# Shaping a nanobody interface with NIPSNAP

The target is NIPSNAP from Nocardia.

Target sequence: MTTTVTVIDEIAVPRERVEEWSRRWRSDYLPGAGDRGMRVIRQCRGFTSADTVTLLIQWELPGIYEFYRMRAAAGADDGVSRFWQWTDSLAVARSRRVLEEVR

Starting nanobody, numbered sequentially along the chain: EVQLVESGGGLVQPGGSLRLSCAASGFTFSDYYMSWVRQAPGKGLEWIGRIDYDGDTLYNPSLKSLVTISRDNSKNTLYLQMNSLRAEDTATYYCARIPIVYYRGKLYLAFFSAYWGQGTTVTVSS

A model of the two together, with the target as the first chain:
Amino acid sequence: MTTTVTVIDEIAVPRERVEEWSRRWRSDYLPGAGDRGMRVIRQCRGFTSADTVTLLIQWELPGIYEFYRMRAAAGADDGVSRFWQWTDSLAVARSRRVLEEVR
Amino acid sequence: EVQLVESGGGLVQPGGSLRLSCAASGFTFSDYYMSWVRQAPGKGLEWIGRIDYDGDTLYNPSLKSLVTISRDNSKNTLYLQMNSLRAEDTATYYCARIPIVYYRGKLYLAFFSAYWGQGTTVTVSS
């Protein structure tokens, strides 16, 4: 029996860069993530401060095995590396959590 | 301080068997899910499986027939039994402690925040 895996990305960016980041994420990252088996479940914004917005992106994968396969594929893709390097050049902070529900 | 120490690696012939151990200290071992992962030279991490605190397991489908994960909570030790070893099983093997976190009213295993041992190397060669 496999249990789905939830991935939570939190990306804190300057308020003025939110639309630019969201546009590039949608065009440059999202299609490849889908090809690697990550499905967007939810997106929301948290207002961390007057100057900073935190973007929350929740993904789902069929299981932890598929997550590790996705991670290996992402690590071999220079486009993925360039996207996150660009993100790090403007983000205040970012994190990723990989969660499997305890039943 | 949390410590995970893998042992039992070494050189083994194709078709052979090997049992790896992971000695845990610095935390209440019986309260945690544990896992094994491996990394072949020049490759990314590959998940082997996990075991809950009652001994129930979930395995990588491609390795399911070749591996068995077990634990002895009285000895604070996690085990990985590997059978019918092949050259492609040459790797460094790591044990990992998987924390449980609370998120949106539910409990989750947090794989990306796992605490790792130093690894033990298995070489399968003629």
């Amino acid at each position: 029996m496999t249990t789905t895996v939830t991935v939570i990305d939190e990306i804190a960016v300057p308020r003025e860069r939110v639309e630019e980041w969201s546009r590039r994420w949608r065009s440059d990252y999202l299609p490849g993530a889908g090809d690697r088996g990550m499905r967007v479940i939810r997106q929301c914004r948290g207002f961390t401060s007057a100057d900073t917005v935190t973007l929350l992106i929740q993904w789902e994968l069929p299981g932890i095995y598929e997550f590790y396969r996705m991670r290996a594929a992402a690590g071999a893709d220079d486009g993925v590396s360039r996207f996150w390097q660009w993100t790090d050049s403007l983000a205040v902070a970012r994190s990723r959590r990989v969660l499997e529900e305890v039943r | 301080e949390v410590q995970l120490v893998e042992s039992g690696g070494g050189l083994v012939q194709p078709g052979g068997s090997l049992r790896l151990s992971c000695a845990a200290s610095g935390f209440t071992f019986s309260d945690y899910y544990m896992s094994w992962v491996r990394q072949a030279p020049g490759k990314g991490l590959e998940w082997i499986g996990r075991i809950d605190y009652d001994g129930d397991t979930l395995y990588n489908p491609s390795l399911k027939s070749l591996v068995t994960i077990s634990r002895d909570n009285s000895k604070n030790t996690l085990y990985l039994q590997m059978n019918s070893l092949r050259a492609e099983d040459t790797a460094t093997y790591y044990c990992a402690r998987i924390p449980i976190v609370y998120y949106r009213g539910k409990l989750y295993l947090a794989f990306f925040s796992a605490y790792w041992g130093q690894g033990t190397t298995v070489t399968v060669s003629s």

All structures, and all gains, losses and neutral effects described here, are computational estimates rather than measurements.

## The CDR loops facing target I8, L99 and V102

The first design makes the mutation Y103→T in the binder's CDR3, where the tyrosine rests against target I8 and L99. This variant is predicted to bind far less tightly than the starting design. No reliable bound arrangement emerges, so the threonine's contacts are unknown. Its short side chain probably cannot cover the hydrophobic patch that the ring covers.

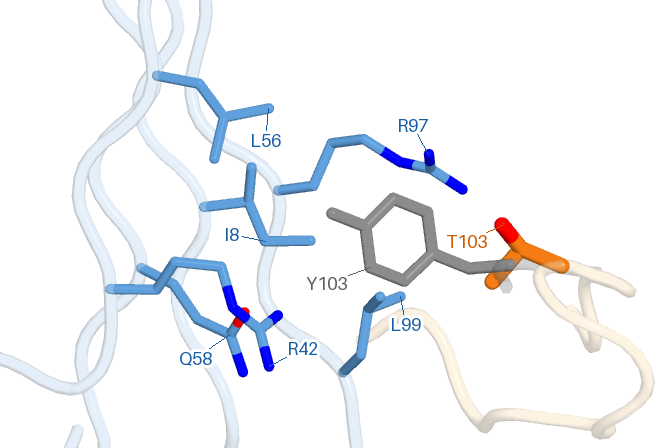
Y103→T near target I8, R97 and L99, with the old side chain in gray, the new one in orange and target residues in blue. Only one of the repeated predictions is pictured each time, with dashes for its possible hydrogen bonds; a bond that most other predictions lack is treated as absent in the text.

The next design combines L58→I + V101→T + L107→G. Binder L58, in CDR2, has no steady partner; in CDR3, V101 grazes target R97 and L99, while L107 lies against target V102 and shares a backbone hydrogen bond with it. Predicted binding falls far below that of the starting design, and the binder cannot be placed with confidence. Glycine may remove packing and loosen the paired backbone, but the effects of the three mutations cannot be separated.

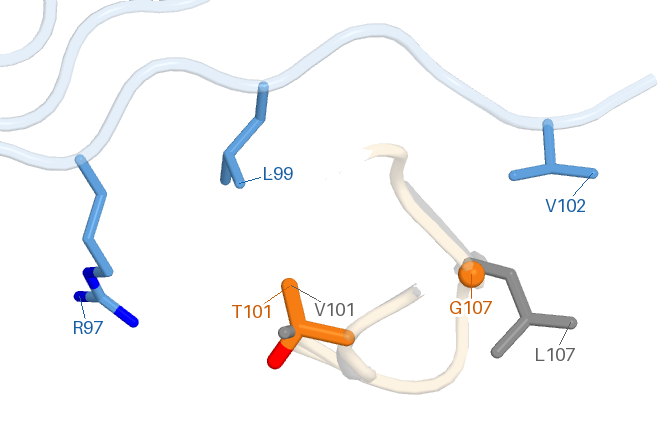
L107→G and V101→T with target R97, L99 and V102.

Y103→R puts a long, positive side chain in place of the ring that covers target I8 and L99. As modeled, it appears to impair binding. The packing is lost and the arginine sits near target R97, where like charges probably repel. Together with the threonine result, this suggests that the site prefers a large, uncharged side chain.

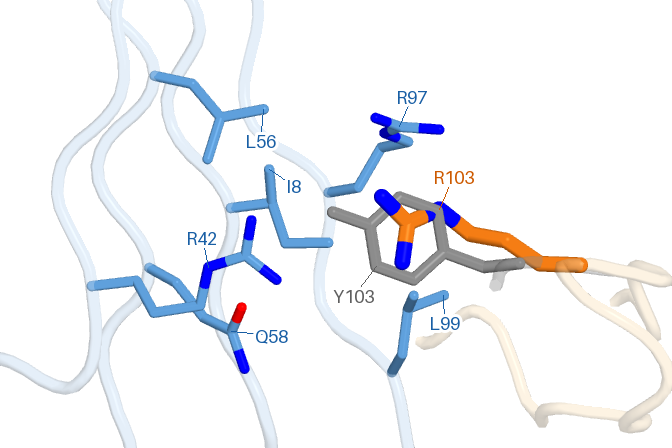
Y103→R with target I8, R42, R97 and L99.

In CDR1, Y33→F removes the hydroxyl from a residue that only brushes target V102. The computed verdict on binding is neutral. The phenylalanine makes no lasting contact, and there was probably little to lose. The starting design remains the best design so far.

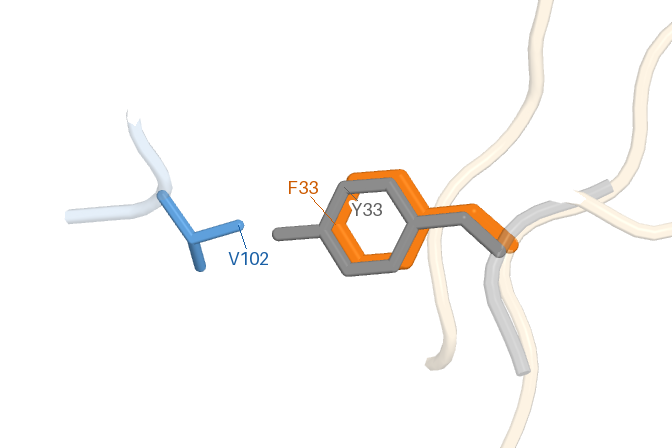
Y33→F beside target V102.

## The target segment from R96 to V102

F112→L changes a CDR3 residue whose ring lies against target F67, R71 and V98. The variant is expected to bind far more tightly than the best design so far. Leucine keeps target F67 and V98 and exchanges R71 for R96, while binder L107 loses its packing against target V102. The smaller, branched side chain may fit more easily beside the target strand. L112 is carried forward.

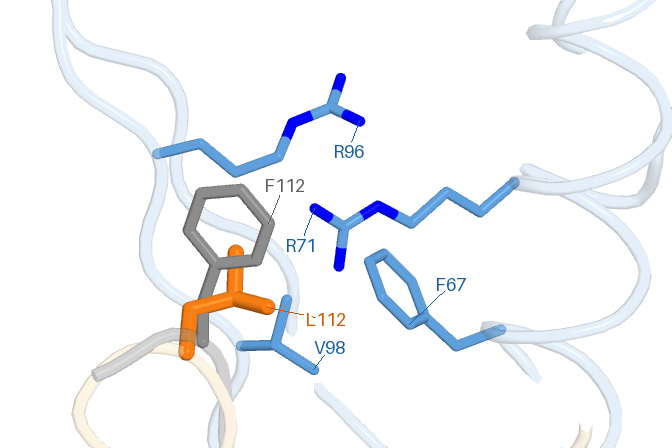
F112→L among target F67, R71, R96 and V98.

A110→M lengthens a CDR3 side chain that makes only glancing contact with target V98 and L99. In the prediction, this variant greatly underperforms the best design so far. Methionine does pack against target R97 and L99, so the contacts alone do not explain the loss. Its bulk may crowd the backbone pairing made by its binder neighbors, L109 and F111. Alanine stays.

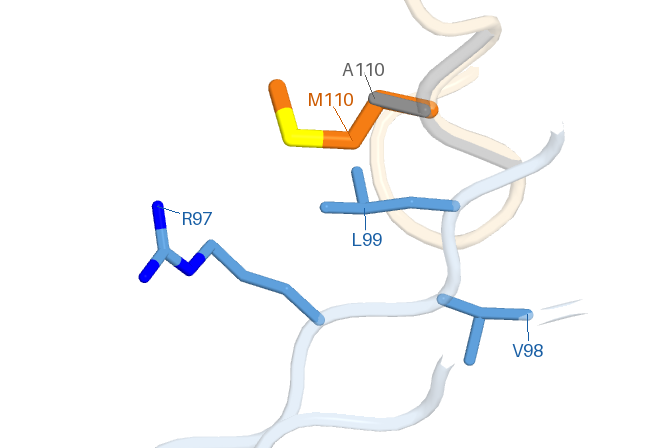
A110→M with target R97, V98 and L99.

Y33→F is now modeled in the L112 background, where the tyrosine still just reaches target V102. It appears to leave binding unaffected. Once more the phenylalanine finds no steady partner, as would suit a position at the edge of the interface, and Y33 is retained.

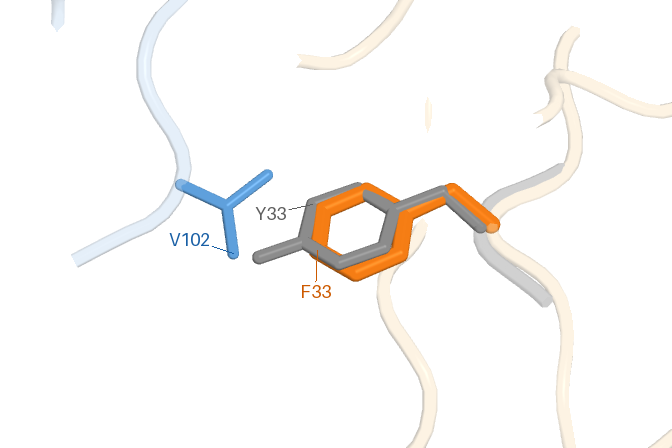
Y33→F and target V102.

F111→Y adds a hydroxyl to a CDR3 ring that contacts target I64, V98 and E100, at a position whose backbone hydrogen-bonds to that of V98. The predicted effect on binding is favorable. Tyrosine preserves all these contacts and adds a hydrogen bond to target E100. The likely reason is that one side chain now serves both the hydrophobic surface and the carboxylate at its edge. Y111 joins L112 in the best design so far.

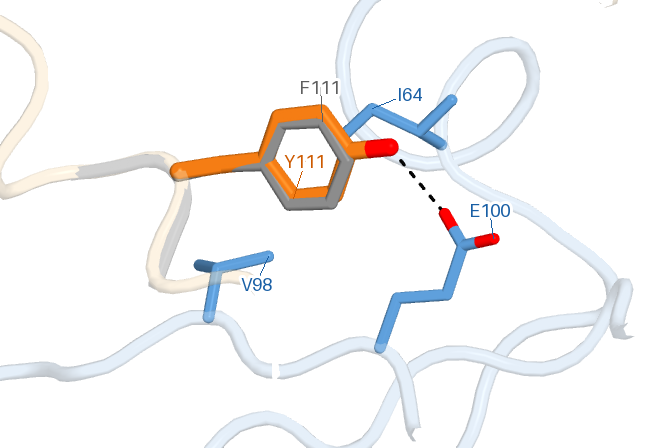
F111→Y with target I64, V98 and E100.

L112→W places the largest aromatic side chain where leucine touches target F67, R96 and V98. By the calculation, this variant should bind less tightly than the best design so far. Tryptophan lies against target R97, V98 and L99 instead. Binder Y103 loses a contact it has with target R97 in this background, although binder L107 regains its packing on target V102. The indole is probably too bulky for the space leucine uses, and it is not kept.

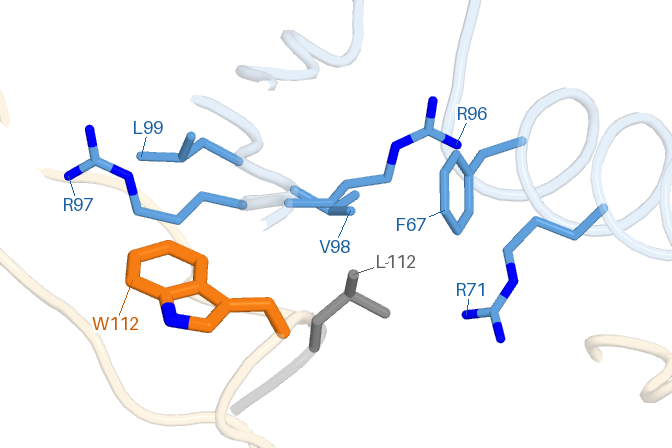
L112→W with target F67, R71 and R96 through L99.

## Around the target's charged residues R97, E100 and E101

K106→H replaces a CDR3 lysine that forms a salt bridge with target E101. The variant's predicted binding parallels that of the best design so far. Histidine hydrogen-bonds to the same glutamate and packs against it, which plausibly makes up for the lost ion pair. K106 stays.

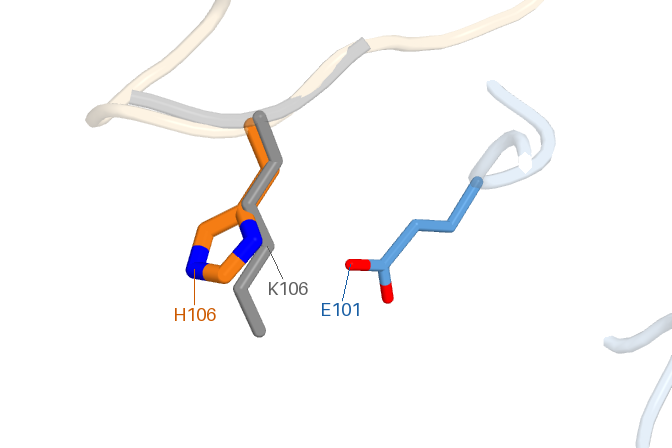
K106→H beside target E101.

S113→K introduces a positive charge at a CDR3 position with no consistent target contact. In the model, it seems to make little difference to binding. Lysine finds no steady partner either, which probably explains the indifference, and the mutation is not adopted here.

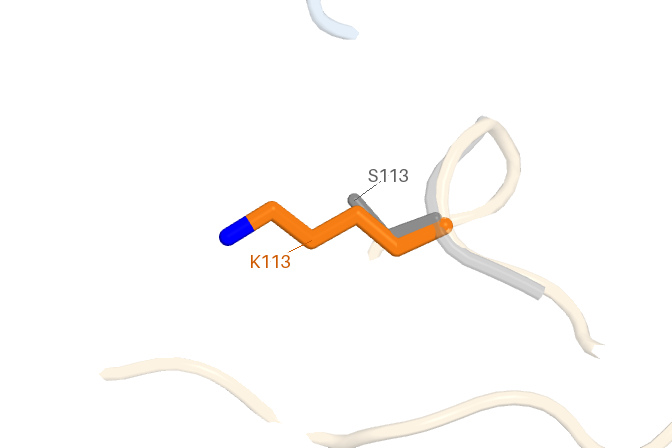
S113→K, with no target residue close enough to be drawn.

R50→N + Y103→D + Y108→R alters three contacting residues. Binder R50, in CDR2, forms a salt bridge with target E100; Y103 touches target I8, R97 and L99; and Y108 lies along target L99, E100 and E101. The computed verdict is strongly unfavorable, and the design is set aside.

Binder N50 loses the salt bridge, while D103 forms one with target R97 and keeps L99 but gives up I8. Binder R108 retains the tyrosine's partners. Elsewhere, binder K106 and L107 gain packing, and binder R104 no longer sits near the like charge of target R42. The losses at E100 and I8 may outweigh these gains, though no single mutation can be blamed.

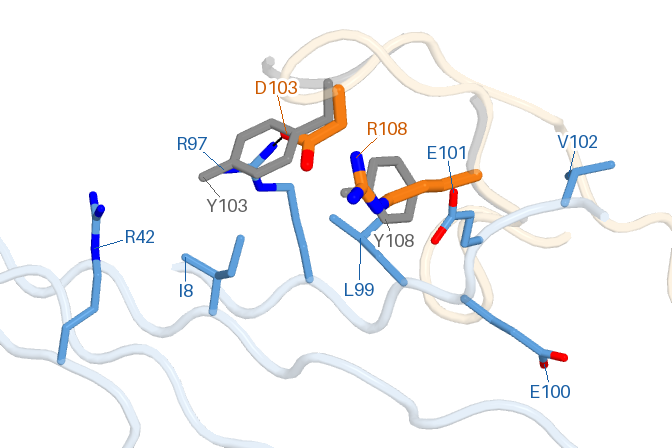
Y108→R and Y103→D with target I8, R97, L99, E100 and E101.

Y108→L + L112→D + S113→K lies wholly within CDR3. Beforehand, Y108 contacts target L99, E100 and E101, L112 contacts target F67, R96 and V98, and S113 has no regular partner. The variant is predicted to bind more tightly than the best design so far, and all three mutations are carried forward.

Binder D112 packs against target R97 and V98, forms a salt bridge with R97 and hydrogen-bonds to the V98 backbone. Binder L108 keeps the same partners, K113 grazes target R97, and Y103 loses its contact with that arginine. The aspartate's polar bonds are a plausible source of the gain, but this design alone does not isolate them.

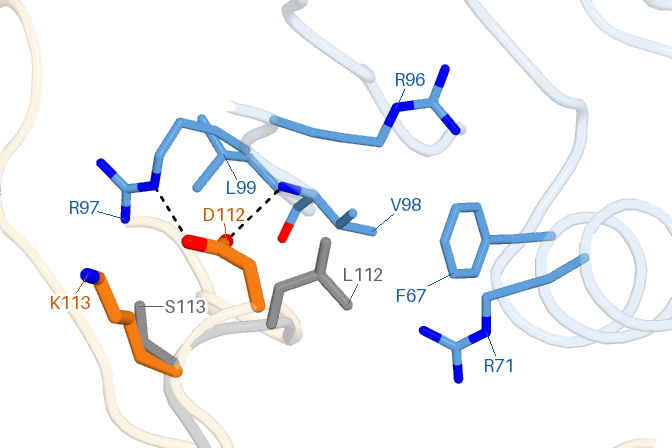
L112→D and S113→K with target F67, R96, R97 and V98.

## The CDR3 strand paired with target V98 and E100

L109→F enlarges a binder residue that lies against target E100 and V102 and pairs with the E100 backbone. Its modeled binding underperforms the best design so far. Phenylalanine makes the same contacts, so they do not account for the decline; the rigid ring may simply fit less well. L109 is retained.

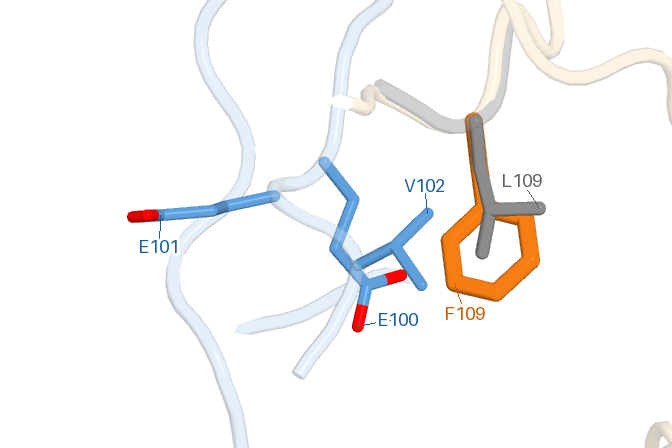
L109→F with target E100, E101 and V102.

Y111→F removes the hydroxyl from the binder tyrosine that hydrogen-bonds to target E100 and packs against I64, V98 and E100. As modeled, the reversion appears to weaken binding. The packing and the backbone bond to target V98 survive, and only the bond to E100 disappears. The exchange thus favors tyrosine in both directions, supporting a role for that hydrogen bond. Y111 stays.

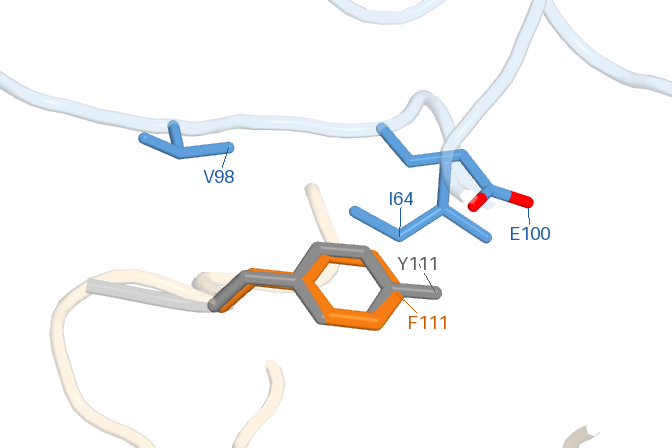
Y111→F with target I64, V98 and E100.

D112→F restores the starting residue where aspartate bonds to target R97 and the V98 backbone. The predicted result is strongly unfavorable. Phenylalanine touches target R97, V98 and L99 but makes neither polar bond. Binder Y103 also loses target I8 and L99, while binder K106 gains packing on target E101. Both the missing bonds and the disturbance at Y103 may contribute, and D112 is kept.

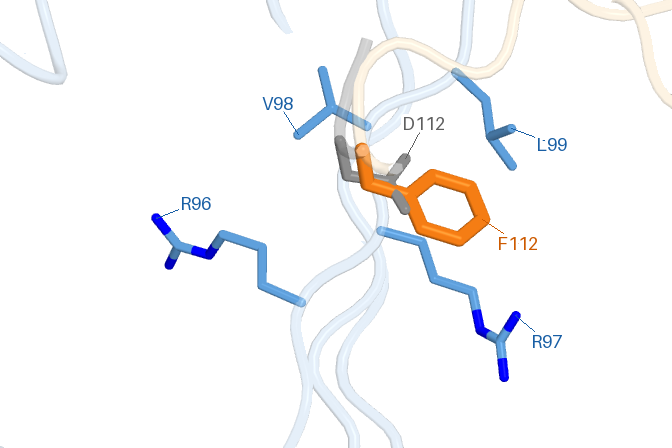
D112→F with target R96, R97, V98 and L99.

D112→L exchanges the same aspartate, the partner of target R97 and V98, for a nonpolar residue of similar shape. This variant is expected to bind far less tightly than the best design so far. Leucine returns to target F67, R96 and V98, and a new salt bridge between binder D52 and target R103 evidently does not compensate. Because L108 and K113 are unchanged, the comparison isolates the value of D112 in this background, most likely through its polar bonds.

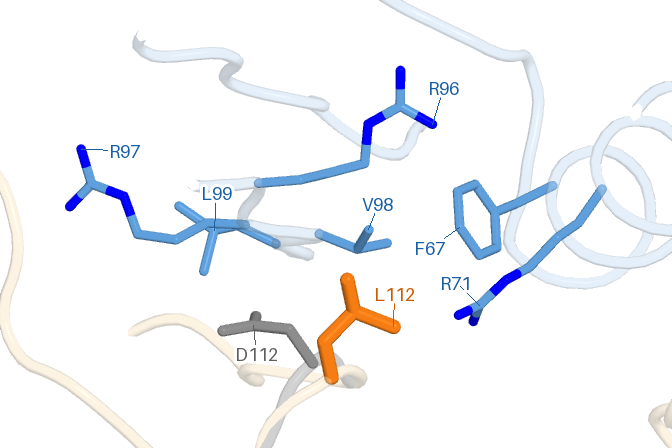
D112→L with target F67, R96, R97 and V98.

## The whole interface

The best design overall carries Y108→L + F111→Y + F112→D + S113→K. It is predicted to bind far better than the starting design, and its interface is modeled with confidence.

Final sequence: EVQLVESGGGLVQPGGSLRLSCAASGFTFSDYYMSWVRQAPGKGLEWIGRIDYDGDTLYNPSLKSLVTISRDNSKNTLYLQMNSLRAEDTATYYCARIPIVYYRGKLLLAYDKAYWGQGTTVTVSS

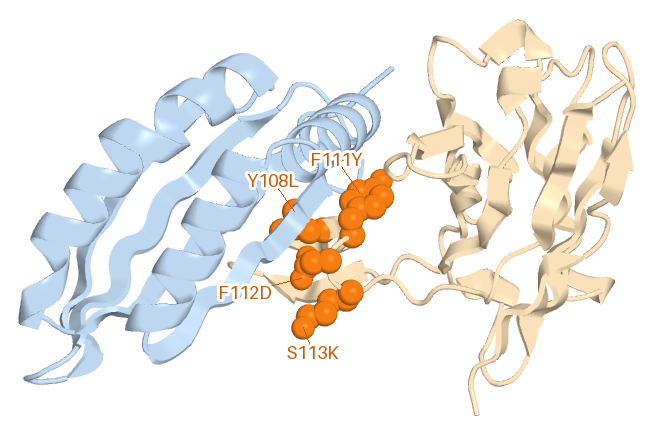
The final complex, with the target in pale blue, the binder in pale orange and side chains that differ from the start as orange spheres.

The predictions favor a CDR3 that runs alongside the target's C-terminal strand, with binder residues 107, 109 and 111 making backbone hydrogen bonds to target V102, E100 and V98. Binder framework residues V37, L45, W47, N60 and P61 cover the target helix at I64, Y65 and Y68, and binder R50 pairs with target E100, although none of these framework or CDR2 contacts is tested alone.

On the binder, position 112 does best with aspartate, which engages target R97 and the V98 backbone; among the hydrophobic residues tried there, leucine is preferred to the aromatics before L108 and K113 are introduced. Position 111 favors tyrosine, for both its packing and its hydrogen bond to target E100. Position 103 favors a tyrosine over target I8 and L99. Binder position 106 can meet target E101 with lysine or histidine, and positions 33 and 113 tolerate the substitutions tried.

The predictions argue against a small or charged residue at binder position 103, a large ring at 112, and more bulk than leucine at 109 or alanine at 110. Along this strand, they favor side chains that match the target's polar groups over those that only add size.